# Reshaping a minibinder against urease subunit gamma

A lone tyrosine was the only aromatic residue at this site on urease subunit gamma from Acinetobacter baylyi. It sat on a largely nonpolar helical surface, beside strands bearing acidic side chains and an exposed leucine.

Target sequence: MELNPTEKDKMLIFTAGLVAERRKARGLKLNYPEAVAFISAALLEGARDGMSVAELMHYGTTLLSKSDVMDGVAEMIAEVQVEATFPDGSKLVTVHQPIV

Starting minibinder, 64 residues: NEEEEDEELEFSPAEWARLRRLRRKFITKLFRLVVLGDDDEPKLIELQEDIRAFVREVRRLRRQ

This is the structural model for those sequences.
């Protein structure tokens, strides 16, 4: 049994997100790609936990503060978008300005 | 299902295929930069450009 392309992409996001989480837990400030991965993976997990699109859009803004990331990273990330599967189909969840 | 969908509208199969291709491009770079330690500055610029391309396409499709 092989993973389809969408499943492979989710595994890549999840793996990168786990690495970013471990770095944050060690006290490191996240760089640009680590912050994107951190937020993206958390959104995918929230969808799997049963959060609605509206809940995820709010949740995504609570994950990282400016102090969690390197200088300039918050401004580099205008949006984070993930494809998540819901009972009524796949949707693209968009979180605007997730780091404040 | 009715037209009571949330703000995050589903795309057509062709539109989803295009978005998933753009996503695969930046996700691959994201993975390499974060997991495999490929921290070359040109690669960071390429990642940012690929993410911007994806965002622009999503915005374009949502304006239809």

All structures were computer models, and all effects on binding were predicted from them rather than measured.

Initially, the binder's first helix laid Ile27, Leu30, Phe31, Val34 and Val35 against the target's helices, while Trp16 covered the strands. Its second helix ran past that tyrosine, target Tyr32. Each step altered the parent sequence, meaning the best design up to that point.

## Step 1: Glu3Ala/Val55Arg

Glu3Ala/Val55Arg was predicted to strengthen binding and became the parent sequence. On the binder's second helix, Val55 had only grazed target Glu79, whereas the longer, positive arginine formed a salt bridge with it. Ala3, in the binder's opening loop, brushed target Met57. Neither substitution was tested alone.

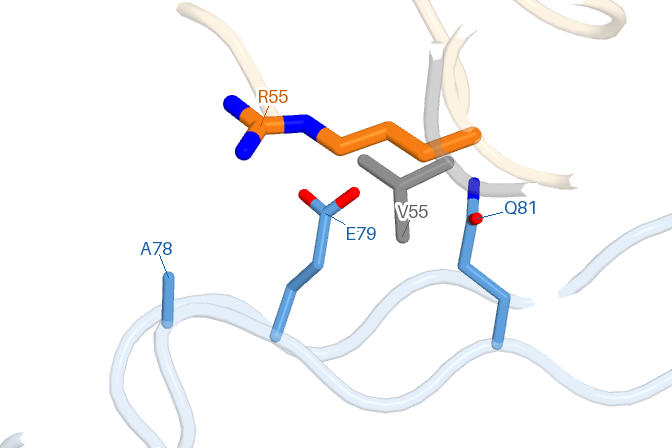
Val55Arg near target Ala78, Glu79 and Gln81, with the old side chain gray, the new one orange and target residues blue. The close-ups each come from a single predicted structure, whose polar contacts are dashed; some don't hold up in repeat predictions, and the text doesn't count them.

## Step 2: Leu30Met/Leu47Phe/Gln48His

Predicted binding was stronger with Leu30Met/Leu47Phe/Gln48His, and all three were carried forward. Binder Met30 traded target Pro33 for Ile13. The larger Phe47 kept leucine's contacts with target Tyr32 and Pro33 and added Val36, while binder His48 gained a hydrogen bond to Tyr32. Together they may have covered this patch more fully.

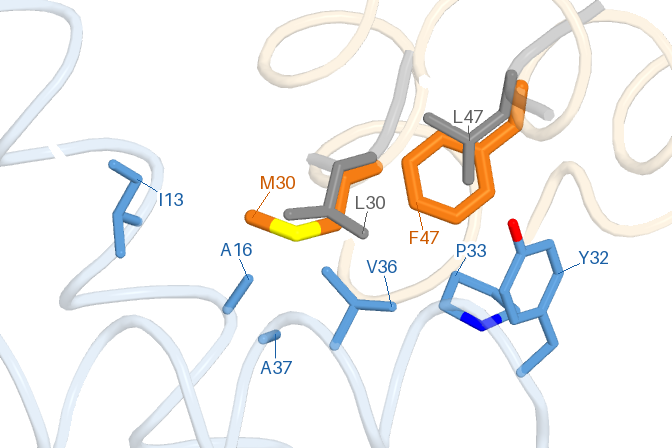
Leu30Met and Leu47Phe among target Ile13, Tyr32, Pro33 and Val36.

## Step 3: Ile51Gln/Val58Arg

Ile51Gln/Val58Arg weakened predicted binding and was dropped. Binder Gln51 hydrogen-bonded to target Tyr32, and Arg58 reached target Glu79, Gln81 and Thr94. However, binder Arg55 lost its bridge to Glu79, so the arginines may have competed for one partner.

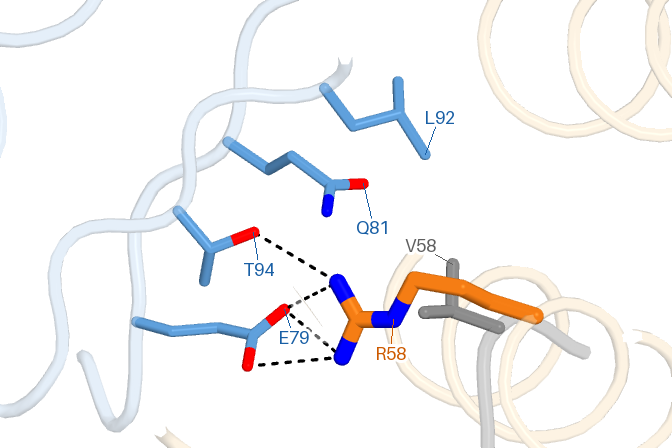
Val58Arg with target Glu79, Gln81, Leu92 and Thr94.

## Step 4: Ala3Glu/His48Gln/Arg55Val

Ala3Glu/His48Gln/Arg55Val left predicted binding about the same, so the parent sequence stayed. These reversions removed the hydrogen bond to target Tyr32 and the bridge to target Glu79. Binder Arg59 paired with Glu79 instead, perhaps compensating.

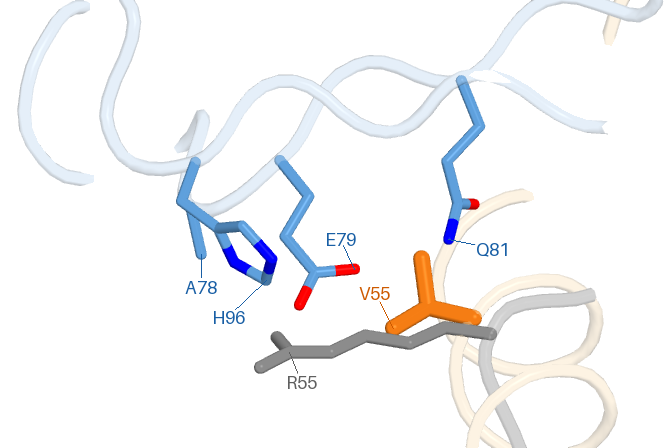
Arg55Val near target Glu79 and Gln81.

## Step 5: Phe31Leu/Phe47Ile

With Phe31Leu/Phe47Ile, predicted binding was much weaker, and the pair was discarded. Binder Leu31 still lay against target Leu12 and Thr15, but Ile47 lost target Pro33 and Val36 and scarcely reached Tyr32. Binder Met30 and Val35 also lost contacts, suggesting that the smaller side chains supported the nonpolar interface less well.

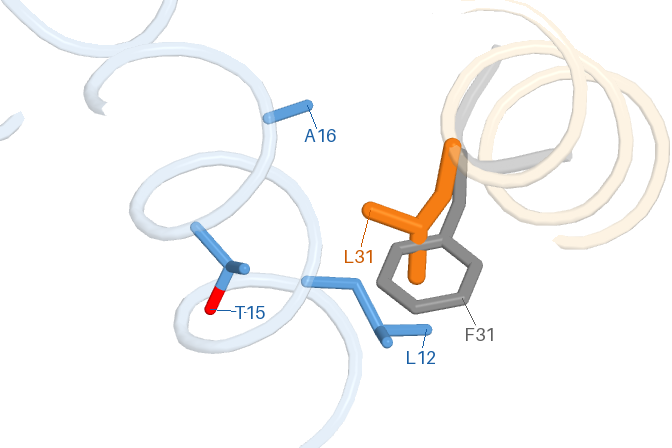
Phe31Leu against target Leu12, Thr15 and Ala16.

## Step 6: Asp6Gln/Arg24Met/Val58Asn

Asp6Gln/Arg24Met/Val58Asn made little difference to predicted binding and was not kept. The binder shifted, and its loop residue Gln6 hydrogen-bonded to target Thr94. Meanwhile, Met24 gave up the salt bridge to target Asp9, and Asn58 left target Leu92. Gains and losses may have cancelled.

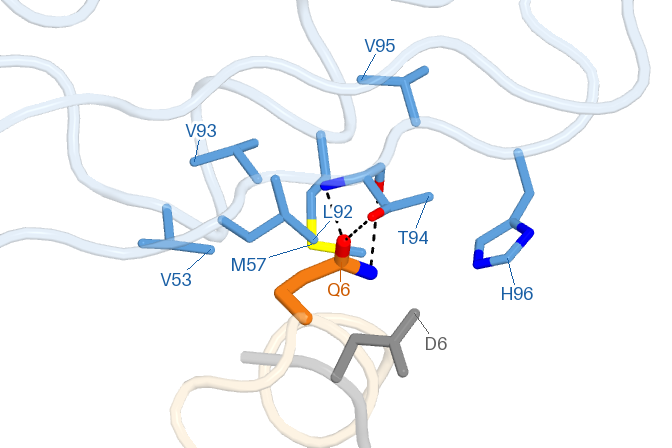
Asp6Gln near target Val53, Met57, Val93 and Thr94.

## Step 7: Thr28Val/Leu30 restored by Met30Leu

Predicted binding held steady with Thr28Val/Met30Leu, leaving the parent sequence in place. Binder position 28 still only skimmed target Leu12, and Leu30 exchanged target Ile13 for Pro33. Either leucine or methionine seemed to suit that nonpolar surface. Binder Trp16 lost several strand contacts without an evident penalty.

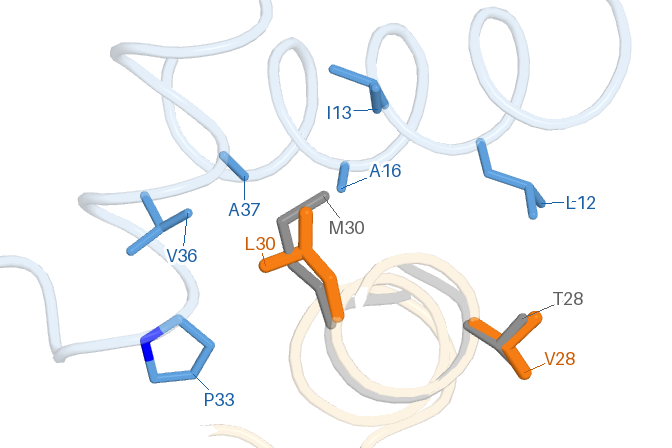
Thr28Val and Met30Leu near target Leu12, Ile13, Pro33 and Val36.

## Step 8: Trp16Lys/Phe47Tyr/Arg55Lys

Trp16Lys/Phe47Tyr/Arg55Lys was predicted to weaken binding greatly and was rejected. The binder could not be placed reliably, so its new contacts were unknown. Removing the broad Trp16 ring from the target's strands, or adding a hydroxyl near target Pro33 and Val36, could have been costly, as could shortening the partner of target Glu79.

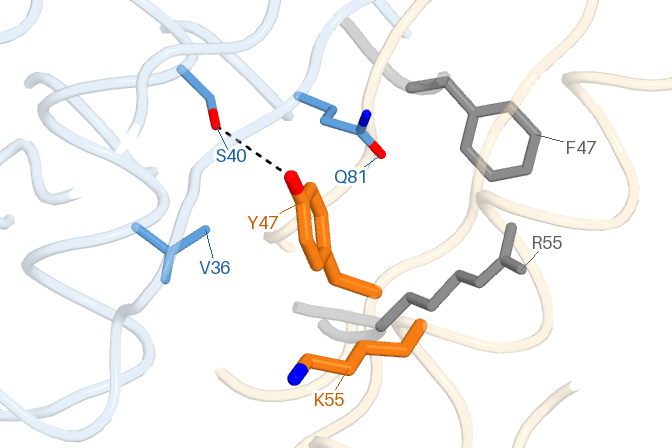
Phe47Tyr and Arg55Lys near target Val36, Ser40 and Gln81, with the old binder laid onto the new pose.

## Step 9: Trp16Arg/Met30Val

Trp16Arg/Met30Val gave far weaker predicted binding and was set aside. Binder Trp16 had covered target Glu83, Ser90, Lys91 and Leu92, but arginine found no lasting partner. The shorter Val30 lost target Val36, as did binder Phe47 in the shifted pose. Both ends of the interface appeared to suffer.

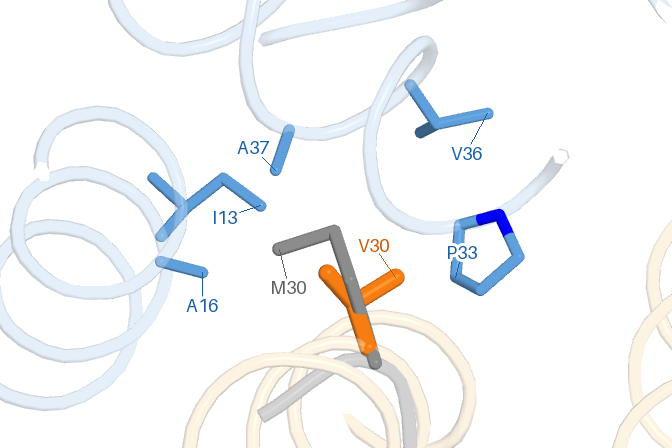
Met30Val among target Ile13, Pro33, Val36 and Ala37.

## Step 10: Arg23Gln/Ile27Leu

After Arg23Gln/Ile27Leu, predicted binding was essentially unchanged, and neither substitution was retained. Neutral Gln23 lost the salt bridges to target Asp9 and Glu83, while binder Leu27 stayed on target Ile13. Those bridges may have been worth little, as is common when water competes for charged groups.

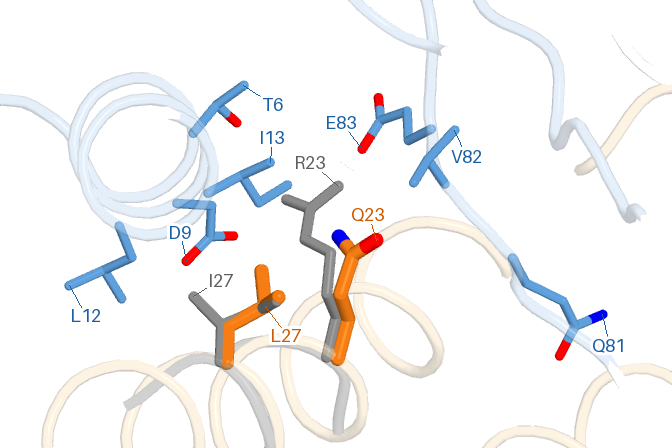
Arg23Gln and Ile27Leu near target Asp9, Leu12, Ile13 and Glu83.

## Step 11: His48Met/Val58Gln

Predicted binding was weaker for His48Met/Val58Gln, which was dropped. Binder Met48 reached target Met76 but lost the hydrogen bond to Tyr32. Gln58 stayed on target Leu92 and added a hydrogen bond to Thr94. These contacts did not clearly explain the decline.

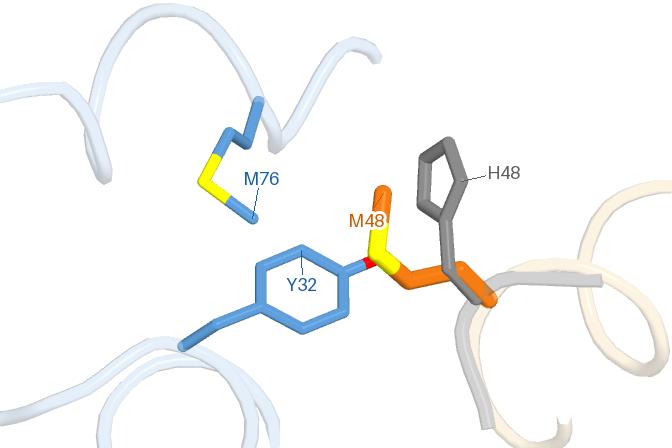
His48Met beside target Tyr32 and Met76.

## Step 12: Glu41Pro/Phe54His

Glu41Pro/Phe54His strengthened predicted binding and entered the parent sequence. Like phenylalanine, binder His54 rested on target Gln81 and Leu92, but its polar ring also hydrogen-bonded to Gln81. Pro41 made no lasting target contact, although proline often suits the start of a helix. Either could have contributed.

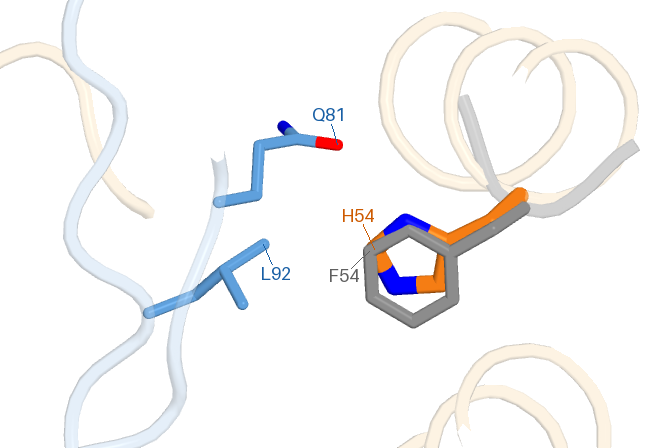
Phe54His against target Gln81 and Leu92.

## Step 13: Glu8Gly/Phe26Tyr/Val58Ala

Glu8Gly/Phe26Tyr/Val58Ala was predicted to weaken binding sharply and was discarded. Binder Tyr26 gained target Val36, and loop position 8 remained unengaged. The pose moved, however, and both the small Ala58 and binder Trp16 lost target Leu92, possibly loosening the hold on the strands.

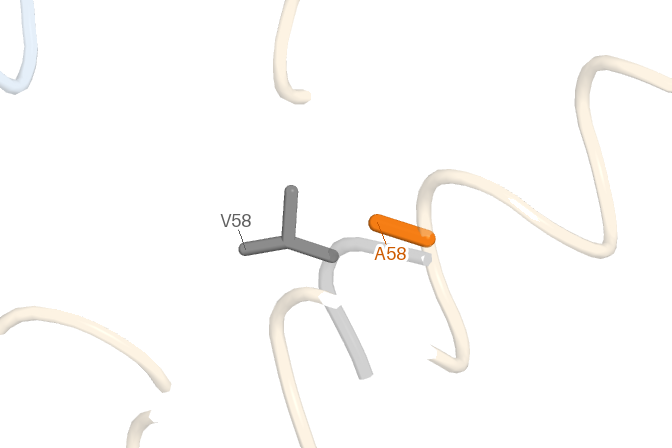
Val58Ala, with the old binder laid onto the new pose and no target residue close enough to draw.

## Step 14: Phe11Tyr/Thr28Val

Phe11Tyr/Thr28Val had no clear effect on predicted binding and was not adopted. Binder Tyr11 eased away from target Leu92, and Val28 remained at the fringe of target Leu12. New loop contacts with target Ser90 and Lys91 may have offset the loss.

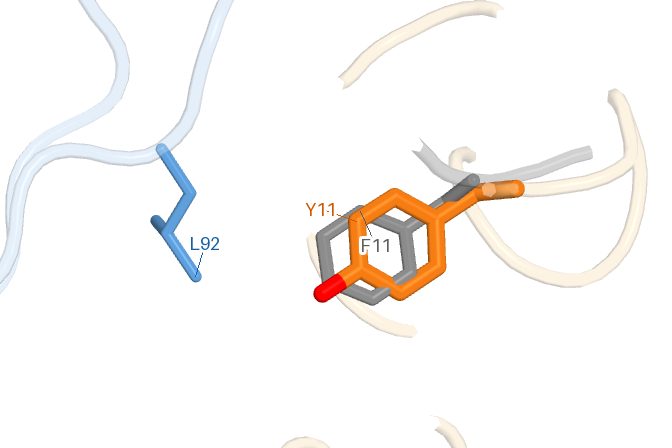
Phe11Tyr beside target Leu92.

## Step 15: His48Ile/Ile51Met

With His48Ile/Ile51Met, predicted binding was similar, and the parent sequence stood. Binder Ile48 lay against target Tyr32 without a hydrogen bond, while the longer Met51 settled onto target Val36. Nonpolar contact seemed an adequate replacement here.

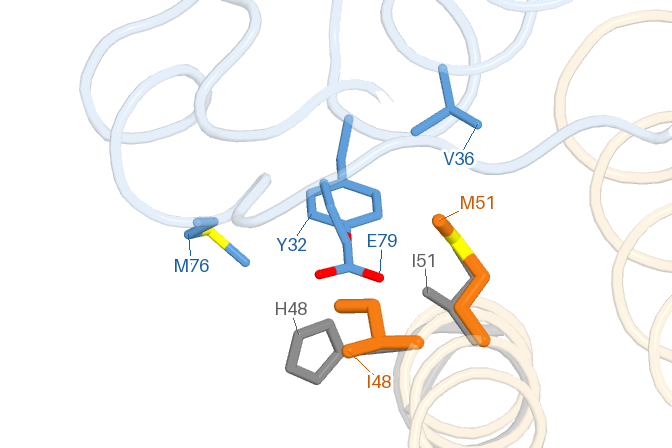
His48Ile and Ile51Met near target Tyr32, Val36, Met76 and Glu79.

## Step 16: His48Gln/Arg55Val

His48Gln/Arg55Val left predicted binding roughly level and was not carried forward. Binder Gln48 stayed on target Tyr32 but hydrogen-bonded to the backbone of Met76 instead. Val55 lost the bridge to target Glu79, again suggesting that Arg55 was dispensable.

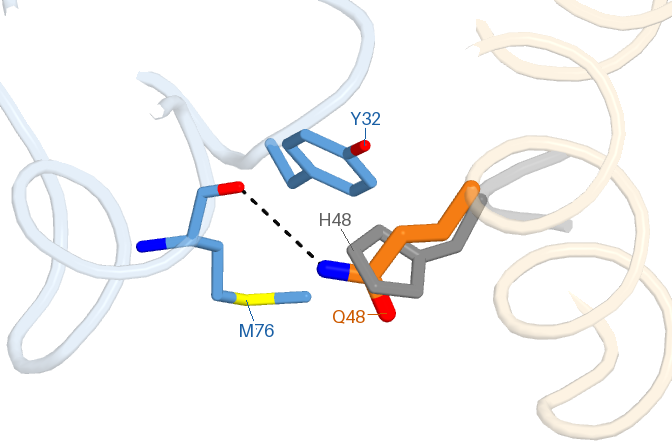
His48Gln with target Tyr32 and Met76.

## Step 17: Arg24His/Glu57Val

Predicted binding hardly moved with Arg24His/Glu57Val, so neither was kept. Binder His24 replaced the salt bridge to target Asp9 with a hydrogen bond, which apparently sufficed. Position 57 had no lasting target contact before or after.

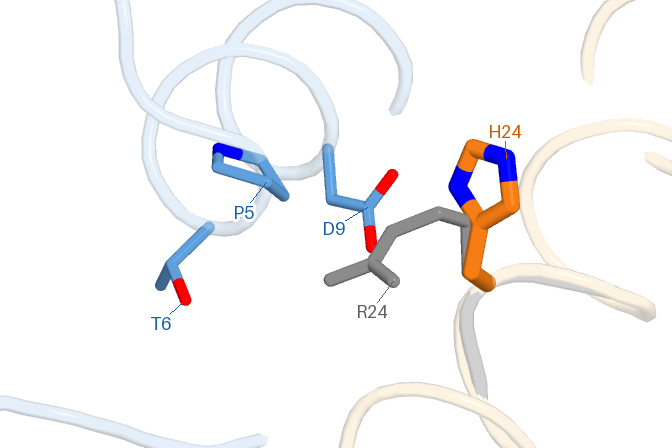
Arg24His near target Pro5, Thr6 and Asp9.

## The final design and what the target favored

The best design came from step 12 and carried Glu3Ala/Leu30Met/Glu41Pro/Leu47Phe/Gln48His/Phe54His/Val55Arg. Its predicted binding was far stronger than at the start, and its interface was modelled with confidence.

Final sequence: NEAEEDEELEFSPAEWARLRRLRRKFITKMFRLVVLGDDDPPKLIEFHEDIRAHRREVRRLRRQ

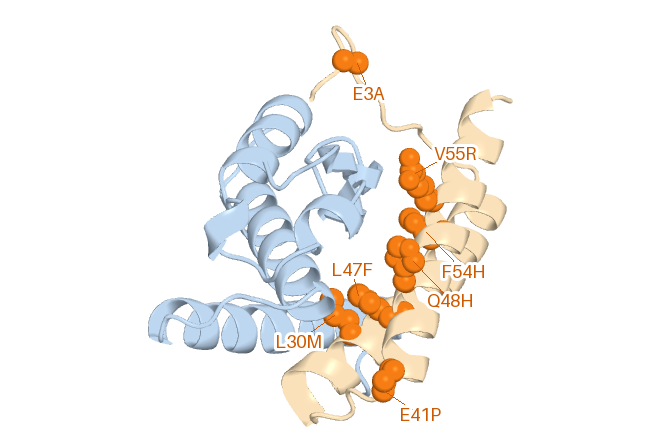
The final complex, with the target pale blue, the binder pale orange and side chains that differ from the start as orange spheres.

The predictions favored broad nonpolar coverage of the target's helices: binder Phe47 over target Tyr32, Pro33 and Val36, Phe31 over target Leu12 and Thr15, and methionine or leucine at binder position 30. Binder Val34 and Val35 extended this surface but were never varied. On the strands, the favored arrangement placed binder Trp16 and Val58 against target Leu92, with binder His54 offering a hydrogen bond to target Gln81.

The predictions were more permissive at binder positions 23, 24 and 55, where arginines faced acidic target residues but could be replaced. Position 48 accepted histidine, glutamine or isoleucine against target Tyr32.

They disfavored designs that replaced binder Trp16 with a charged residue or shrank both Phe31 and Phe47. Most designs that changed Val58 also had weaker predicted binding, even with added hydrogen bonds, although the one with asparagine held level. Because substitutions always came in groups, these preferences for individual positions remained inferences.